# Nanobody replacements at the surface of ThiS

The target is the bacterial sulfur carrier protein ThiS: MIELTVNGTPKPLPAPCVLRKALDELGFQGRHFAVAINGRFVPRHQYEAFHIEGGEALEVLSPMQGG

The starting nanobody, numbered sequentially along its chain, is: QVQLQESGGGLVAAGGSLRLSCAASGNISSIILMGWYRQAPGKERELVASIVSPRFTKYADSVKGRFTISRDNAKNTVYLAMASLKPEDTAVYYCAAAKLTDDFEWDTSVGAMDYWGQGTQVTVSS

The predicted pose of the binder on its target:
């Protein structure tokens, strides 16, 4: 078990994994968000290569709601 | 098409306060970054404050501790609360916004903004 914060809330993950898998495990699917780790945005094409090891601050950020 | 409408500018004495508002309308579902910029006569337009979320804000050094950016998602509106105003804060203040992309970075440069408001004048008298 590892832990990170997700939008300011502590959340567990079973093990270290790439960001894409961490997002899936945490329930964030699709393409309508941006992701920042420890204050730095990660481009979508890097989700399969960025490793989550525990202790990170993960922010999942959505656009404005339009009509 | 996105429209940004600023309001709240005006004349205020040094040491005073103002709150600027920027209402976003139109095809705003892709907008993730909003910010306030200002341009004084003879100067280049510069960042004042930027917001992506309540936890992701940044400020120009010259306004830290005096200005606060915030966002009301229910109203699609961004605010700039300005306190302890100084004559050097005199400028036209512009609201700006940028879209979510696959390669999104929090780039606050003027050239990275996709949409601009018309501007609102803030004048701080001595």
């Amino acid at each position: 078990m590892i832990e990170l914060t997700v939008n300011g809330t502590p959340k567990p993950l079973p093990a270290p994994c790439v960001l894409r898998k961490a997002l899936d495990e945490l329930g964030f699917q699709g393409r309508h968000f941006a992701v920042a780790i420890n204050g730095r945005f990660v481009p979508r094409h890097q989700y399969e290569a960025f490793h989550i090891e525990g202790g990170e601050a993960l922010e999942v950020l959505s656009p404005m709601q339009g009509g | 098409q996105v429209q940004l409408q600023e309001s709240g500018g005006g004349l205020v004495a040094a040491g005073g306060s103002l709150r600027l508002s920027c209402a976003a309308s139109g095809n705003i579902s892709s907008i993730i970054l909003m910010g306030w910029y200002r341009q004084a006569p003879g100067k280049e337009r510069e960042l004042v404050a930027s917001i992506v979320s309540p936890r992701f804000t940044k400020y120009a050094d010259s306004v830290k501790g005096r200005f606060t950016i915030s966002r009301d998602n229910a109203k699609n509106t961004v605010y700039l609360a300005m306190a302890s105003l100084k004559p050097e804060d005199t400028a036209v203040y512009y609201c700006a916004a940028a879209k979510l992309t696959d390669d999104f970075e929090w780039d606050t440069s003027v050239g990275a903004m996709d949409y601009w408001g018309q501007g609102t004048q803030v004048t701080v008298s001595s």

All structures and binding outcomes here are in silico predictions from a model's assessment of the interface, not measurements.

## CDR3 and its CDR1 neighbors

With I31V+L100W+F104L, predicted binding was weaker than for the starting nanobody, which remained the baseline. In CDR1, I31 had packed and made a backbone hydrogen bond with target M64. In CDR3, L100 had lain against target H32, F33, A34 and P63, and F104 against target A34 and F41. The model could not place the variant confidently, and no single replacement could be blamed.

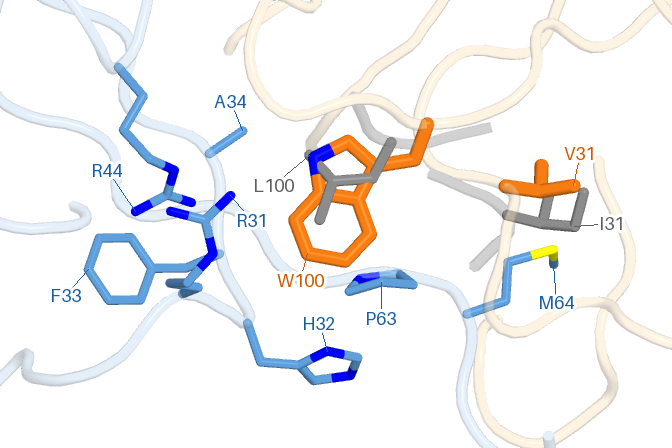
L100W and I31V near target H32, F33, A34, P63 and M64, with old side chains gray, new ones orange and target residues blue. The close-ups each come from a single predicted structure, whose polar contacts are dashed; the text goes by what most predictions agree on, which may be fewer bonds.

L100R alone also weakened predicted binding and was dropped. No reliable bound arrangement emerged. The largely nonpolar patch around target F33, A34 and P63 probably suits leucine better than a long, charged side chain.

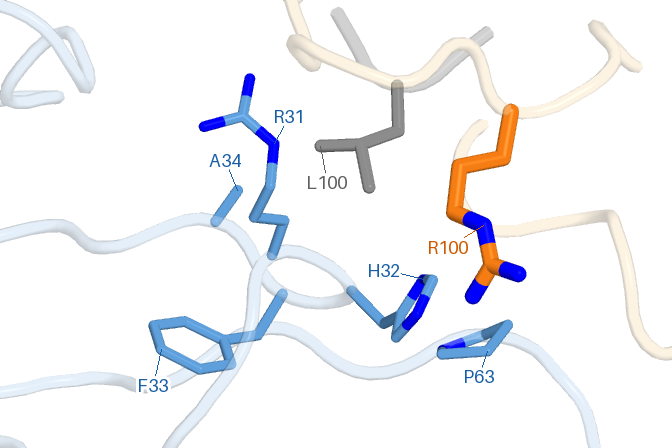
L100R beside target R31, H32, F33, A34 and P63.

W106N made predicted binding stronger and became the baseline. The small, polar asparagine still packed on target F41, so this CDR3 contact apparently did not need a large ring. Elsewhere, binder I32 traded target S62 for A34, and binder D103 lost its hydrogen bond to target H45.

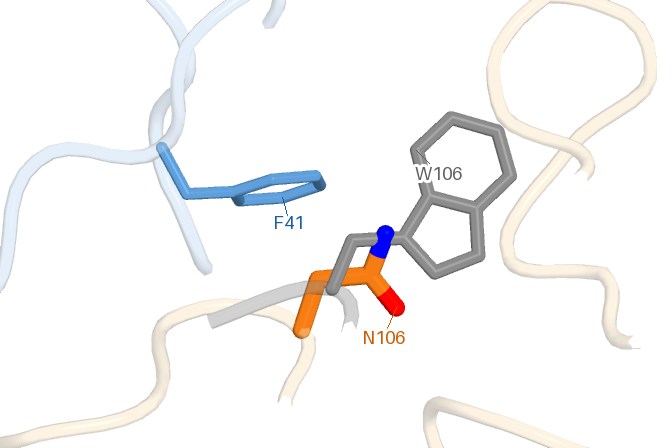
W106N beside target F41.

## CDR1 and CDR2 along the target's strands and tail

For S29H+S30E+I32L+F56M, predicted binding was stronger, and all four replacements entered the baseline. Binder positions 29 and 30 still only grazed the target's C-terminal tail. Position 32 shifted from target A34 and P63 to L61 and S62. In CDR2, M56 kept the phenylalanine's contacts with target F41, E59 and L61 but released A36 and G39, while binder R55 reached target N7. The new hydrophobic shapes may have fitted better, although none was tested alone.

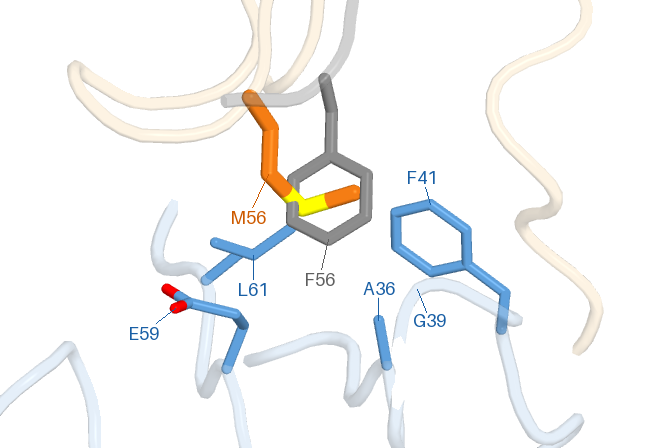
F56M among target A36, G39, F41, E59 and L61.

I31T gave weaker predicted binding and was set aside. Threonine lost both the packing and the backbone hydrogen bond with target M64, and merely brushed P63. Isoleucine's larger nonpolar side chain may hold the CDR1 backbone where it can pair with the tail.

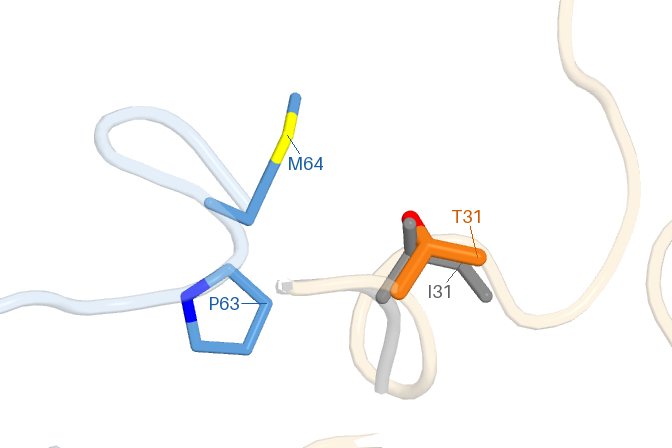
I31T beside target P63 and M64.

Predicted binding was much weaker with L32N, so leucine stayed. It had packed on target L61 and S62, whereas the variant could not be positioned with confidence. Asparagine is close to leucine in size, which suggests that this site needs hydrophobic character.

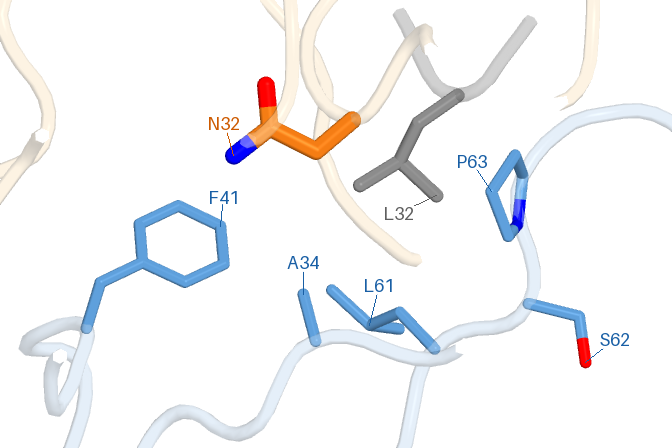
L32N near target A34, F41, L61, S62 and P63.

L33I+M34Q+E105T weakened predicted binding, leaving the baseline unchanged. Binder position 33 had no steady target contact before or after, Q34 packed on target M64 as methionine had, and position 105 still skimmed target F41. These contacts did not explain the decline.

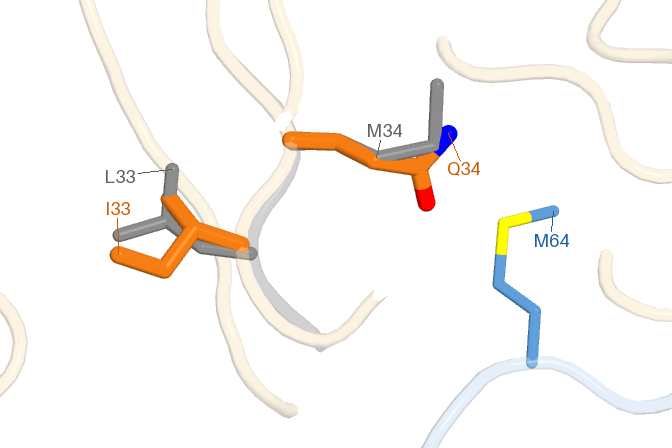
M34Q and L33I, shown with target M64.

I28T+E30G+R55H produced much weaker predicted binding and was discarded. Binder G30 gained a backbone hydrogen bond to target M64, but T28 and M34 no longer packed on that residue. H55 lost arginine's packing on target N7 and E59, along with its salt bridge to E59. The new hydrogen bond apparently could not offset losses in both loops.

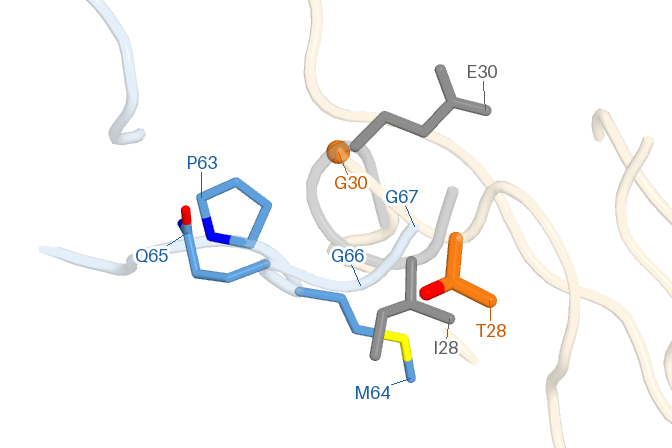
I28T and E30G along target P63 through G67.

## Contacts across the three loops

With I31P+S53P+D102H+F104Y, predicted binding was much weaker, and the baseline stood. No dependable complex was modelled. Proline lacks a backbone NH and could have distorted CDR1 at target M64, or CDR2 near target E59 and L61. Histidine removed the negative charge with which binder D102 had formed salt bridges to target R31 and R44. Tyrosine added a hydroxyl where F104 had packed on target A34 and F41. Any of these could have contributed.

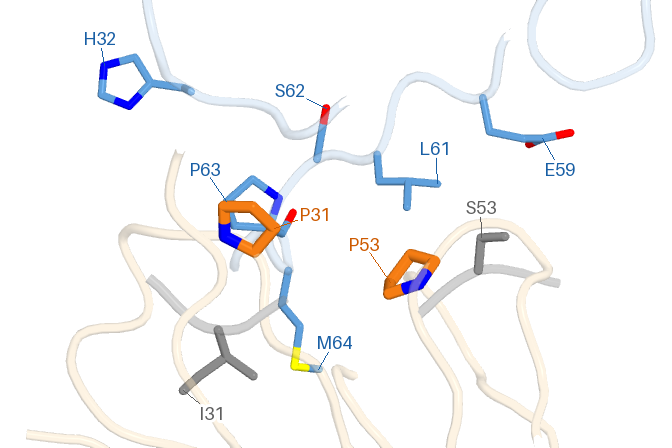
I31P and S53P laid onto the baseline's pose, near target E59, L61, P63 and M64.

V52G+F104M+E105T strengthened predicted binding and was carried forward as the baseline. Glycine gave up valine's packing on target L61, M104 preserved the contacts with target A34 and F41, and T105 remained peripheral. Binder N106 stopped packing on target F41, while binder L32 gained target A34, F41 and P63. Smaller or more flexible neighbors may have let that leucine settle in, but the credit belonged to the set.

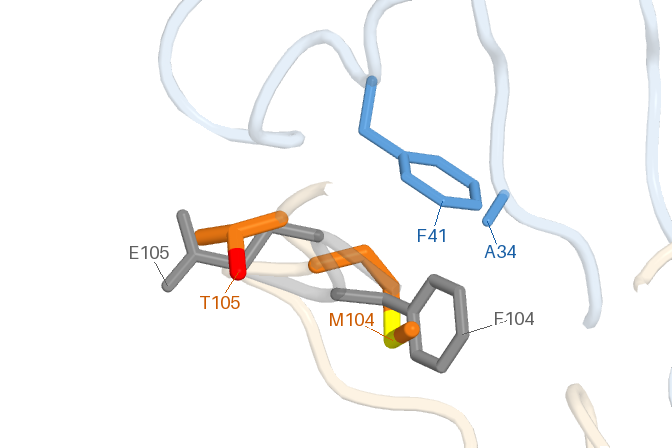
F104M and E105T beside target A34 and F41.

Predicted binding became much weaker with L32I+R55H+M56I, which was not kept. Binder I32 lost target F41, and I56 lost both A36 and F41. H55 hydrogen-bonded to target E59 but lacked arginine's reach to N7 and G8. Isoleucine branches close to the backbone, which may have kept both positions from reaching the target's aromatic ring.

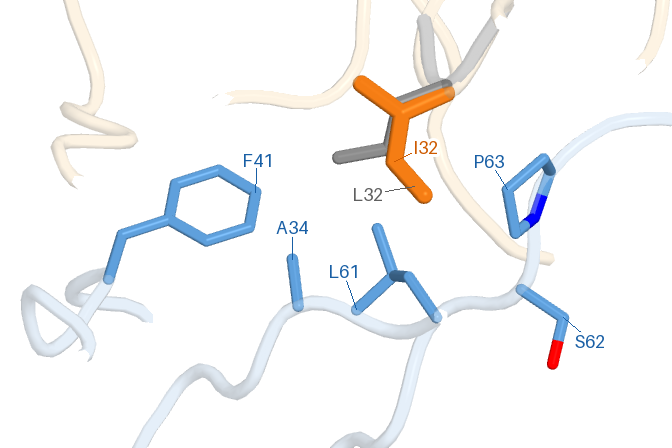
L32I among target A34, F41, L61, S62 and P63.

M34Q by itself left predicted binding about the same, and methionine was retained. Glutamine made only glancing contact with target M64, and binder I28 lost target G66, so these contacts seemed dispensable. The earlier decline with L33I+M34Q+E105T may therefore have come from L33I, although the baseline had since changed.

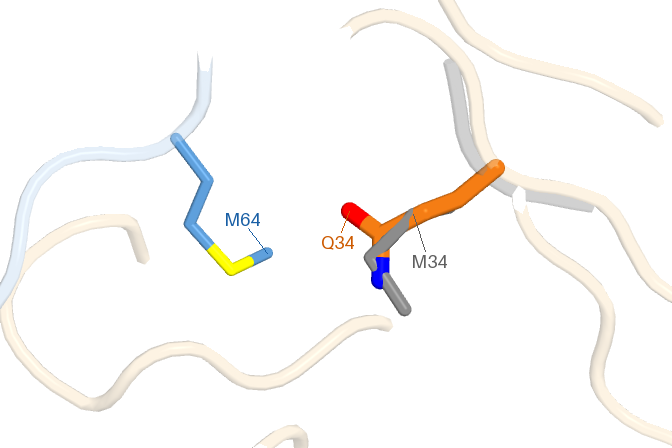
M34Q beside target M64.

L32I+L33P+L100I+T101V led to much weaker predicted binding and was rejected. Binder I32 lost target A34 and F41 while gaining F33, and I100 lost target H32 and P63. P33 and V101 lost what little contact their predecessors had, and target M64 exchanged framework A24 for R71. Poorer packing by the isoleucines, or a loop bent by proline, could account for the result.

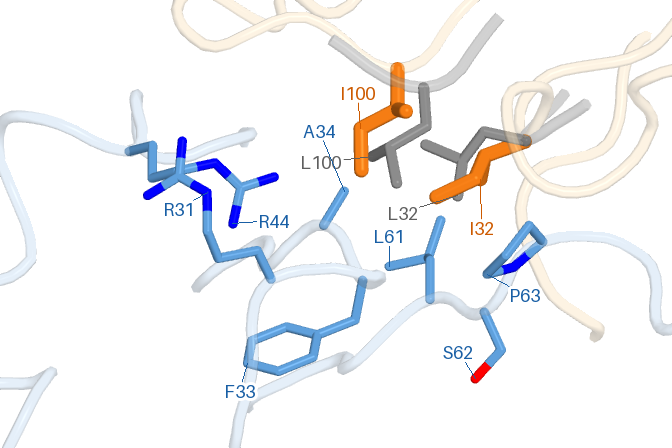
L32I and L100I near target F33, A34, L61, S62 and P63.

## The surface around target F41 and E59

For I31S+S53D+R55Y+N106R, predicted binding was much weaker, so the baseline held. The variant had no trustworthy placement. In the baseline, binder S53 had hydrogen-bonded to target E59 and R55 had packed on it, so adding an acid and removing a positive charge plausibly caused repulsion. Also replaced were I31, which gripped target M64, and N106, which by then hydrogen-bonded to the backbone of target G39 and F41.

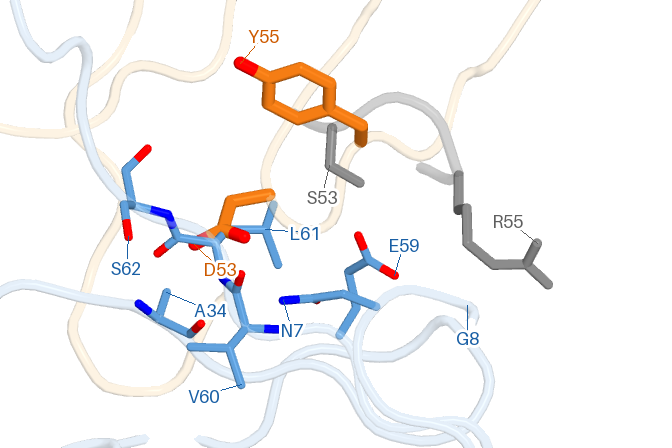
R55Y and S53D laid onto the baseline's pose, near target N7, G8, E59 and L61.

E30R+G52N+D103N+N106R likewise gave much weaker predicted binding and was dropped. Binder R30 stayed peripheral, N52 packed on target L61, and N103 kept the hydrogen bond to target H45 that D103 had regained. R106 packed on target F41 without asparagine's backbone hydrogen bonds. Binder L32, S53 and L100 also lost some packing, so the cause could not be narrowed to one replacement.

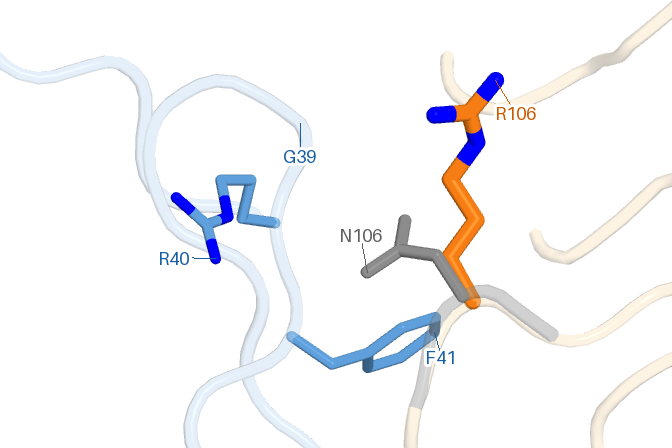
N106R beside target G39, R40 and F41.

N106F on its own made predicted binding much weaker, and asparagine stayed. Phenylalanine packed on target F41 but could not hydrogen-bond to the backbone of G39 and F41. Together with the tryptophan and arginine results, this suggested that a compact polar group suits the site better than a bulky one.

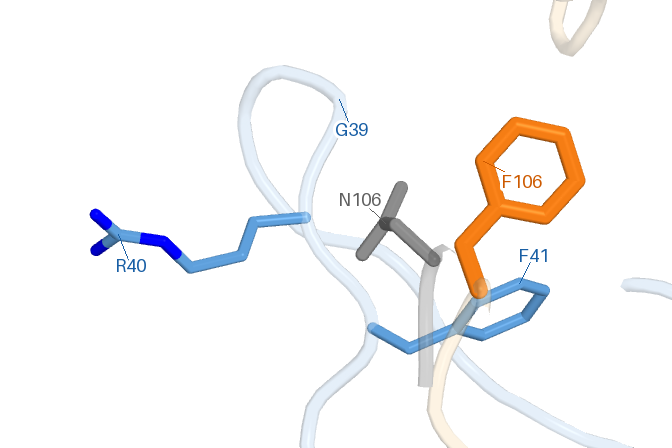
N106F beside target G39, R40 and F41.

With T105V, predicted binding was weaker, and threonine was kept. Both residues only skirted target F41, though binder N106 gained packing on target R40 and binder R55 lost target G8. These small shifts offered no clear explanation for the cost of swapping a hydroxyl for a methyl group.

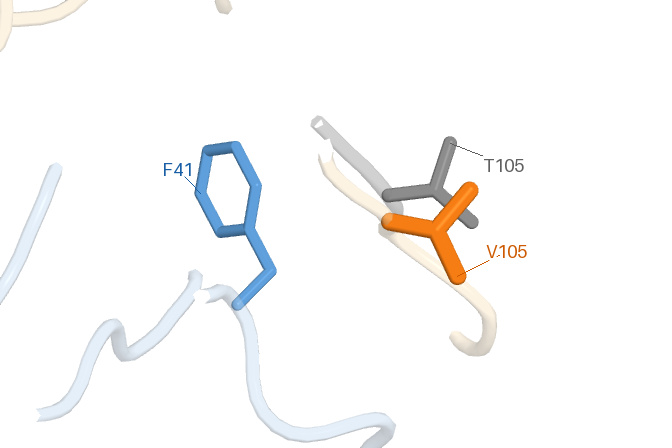
T105V near target F41.

## What the ThiS surface wants

The best design carried S29H+S30E+I32L+V52G+F56M+F104M+E105T+W106N. Its predicted binding was much stronger than that of the starting nanobody, and its modelled interface was moderately confident.

Its sequence is: QVQLQESGGGLVAAGGSLRLSCAASGNIHEILLMGWYRQAPGKERELVASIGSPRMTKYADSVKGRFTISRDNAKNTVYLAMASLKPEDTAVYYCAAAKLTDDMTNDTSVGAMDYWGQGTQVTVSS

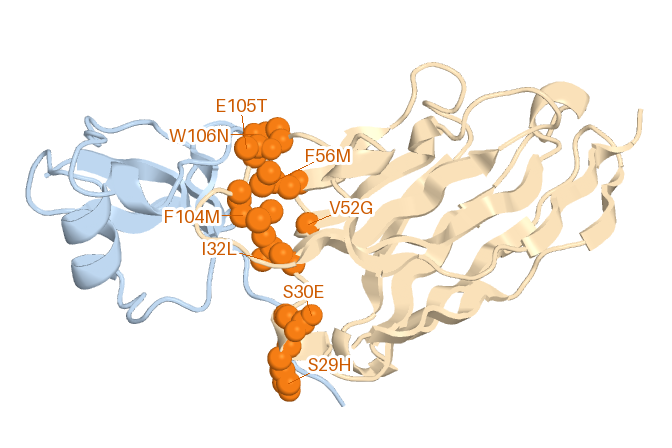
The final complex, with the target pale blue, the binder pale orange and side chains that differ from the start as orange spheres.

The predictions favor hydrophobic side chains over target A34, F41, L61 and P63, supplied by binder L32, M56, L100 and M104. Along the tail, they favor I31 packing and pairing its backbone with target M64, supported by binder I28 and framework A24 and N76. Binder position 34 tolerated glutamine.

Around that core, they favor a compact asparagine at binder position 106, able to hydrogen-bond to the backbone of target G39 and F41, with threonine preferred to valine at 105. The best design also kept binder S53 and R55 at target E59, D102 at target R31 and R44, and D103 at target H45, although these positions were never tested singly.

The clearest things to avoid, according to the predictions, are polar side chains at binder positions 31 and 32, arginine at 100 and large aromatic rings at 106. Loop prolines, an acid facing target E59, loss of R55, and isoleucine in place of the core leucines or M56 also accompanied weaker predicted binding, but only in combination with other replacements.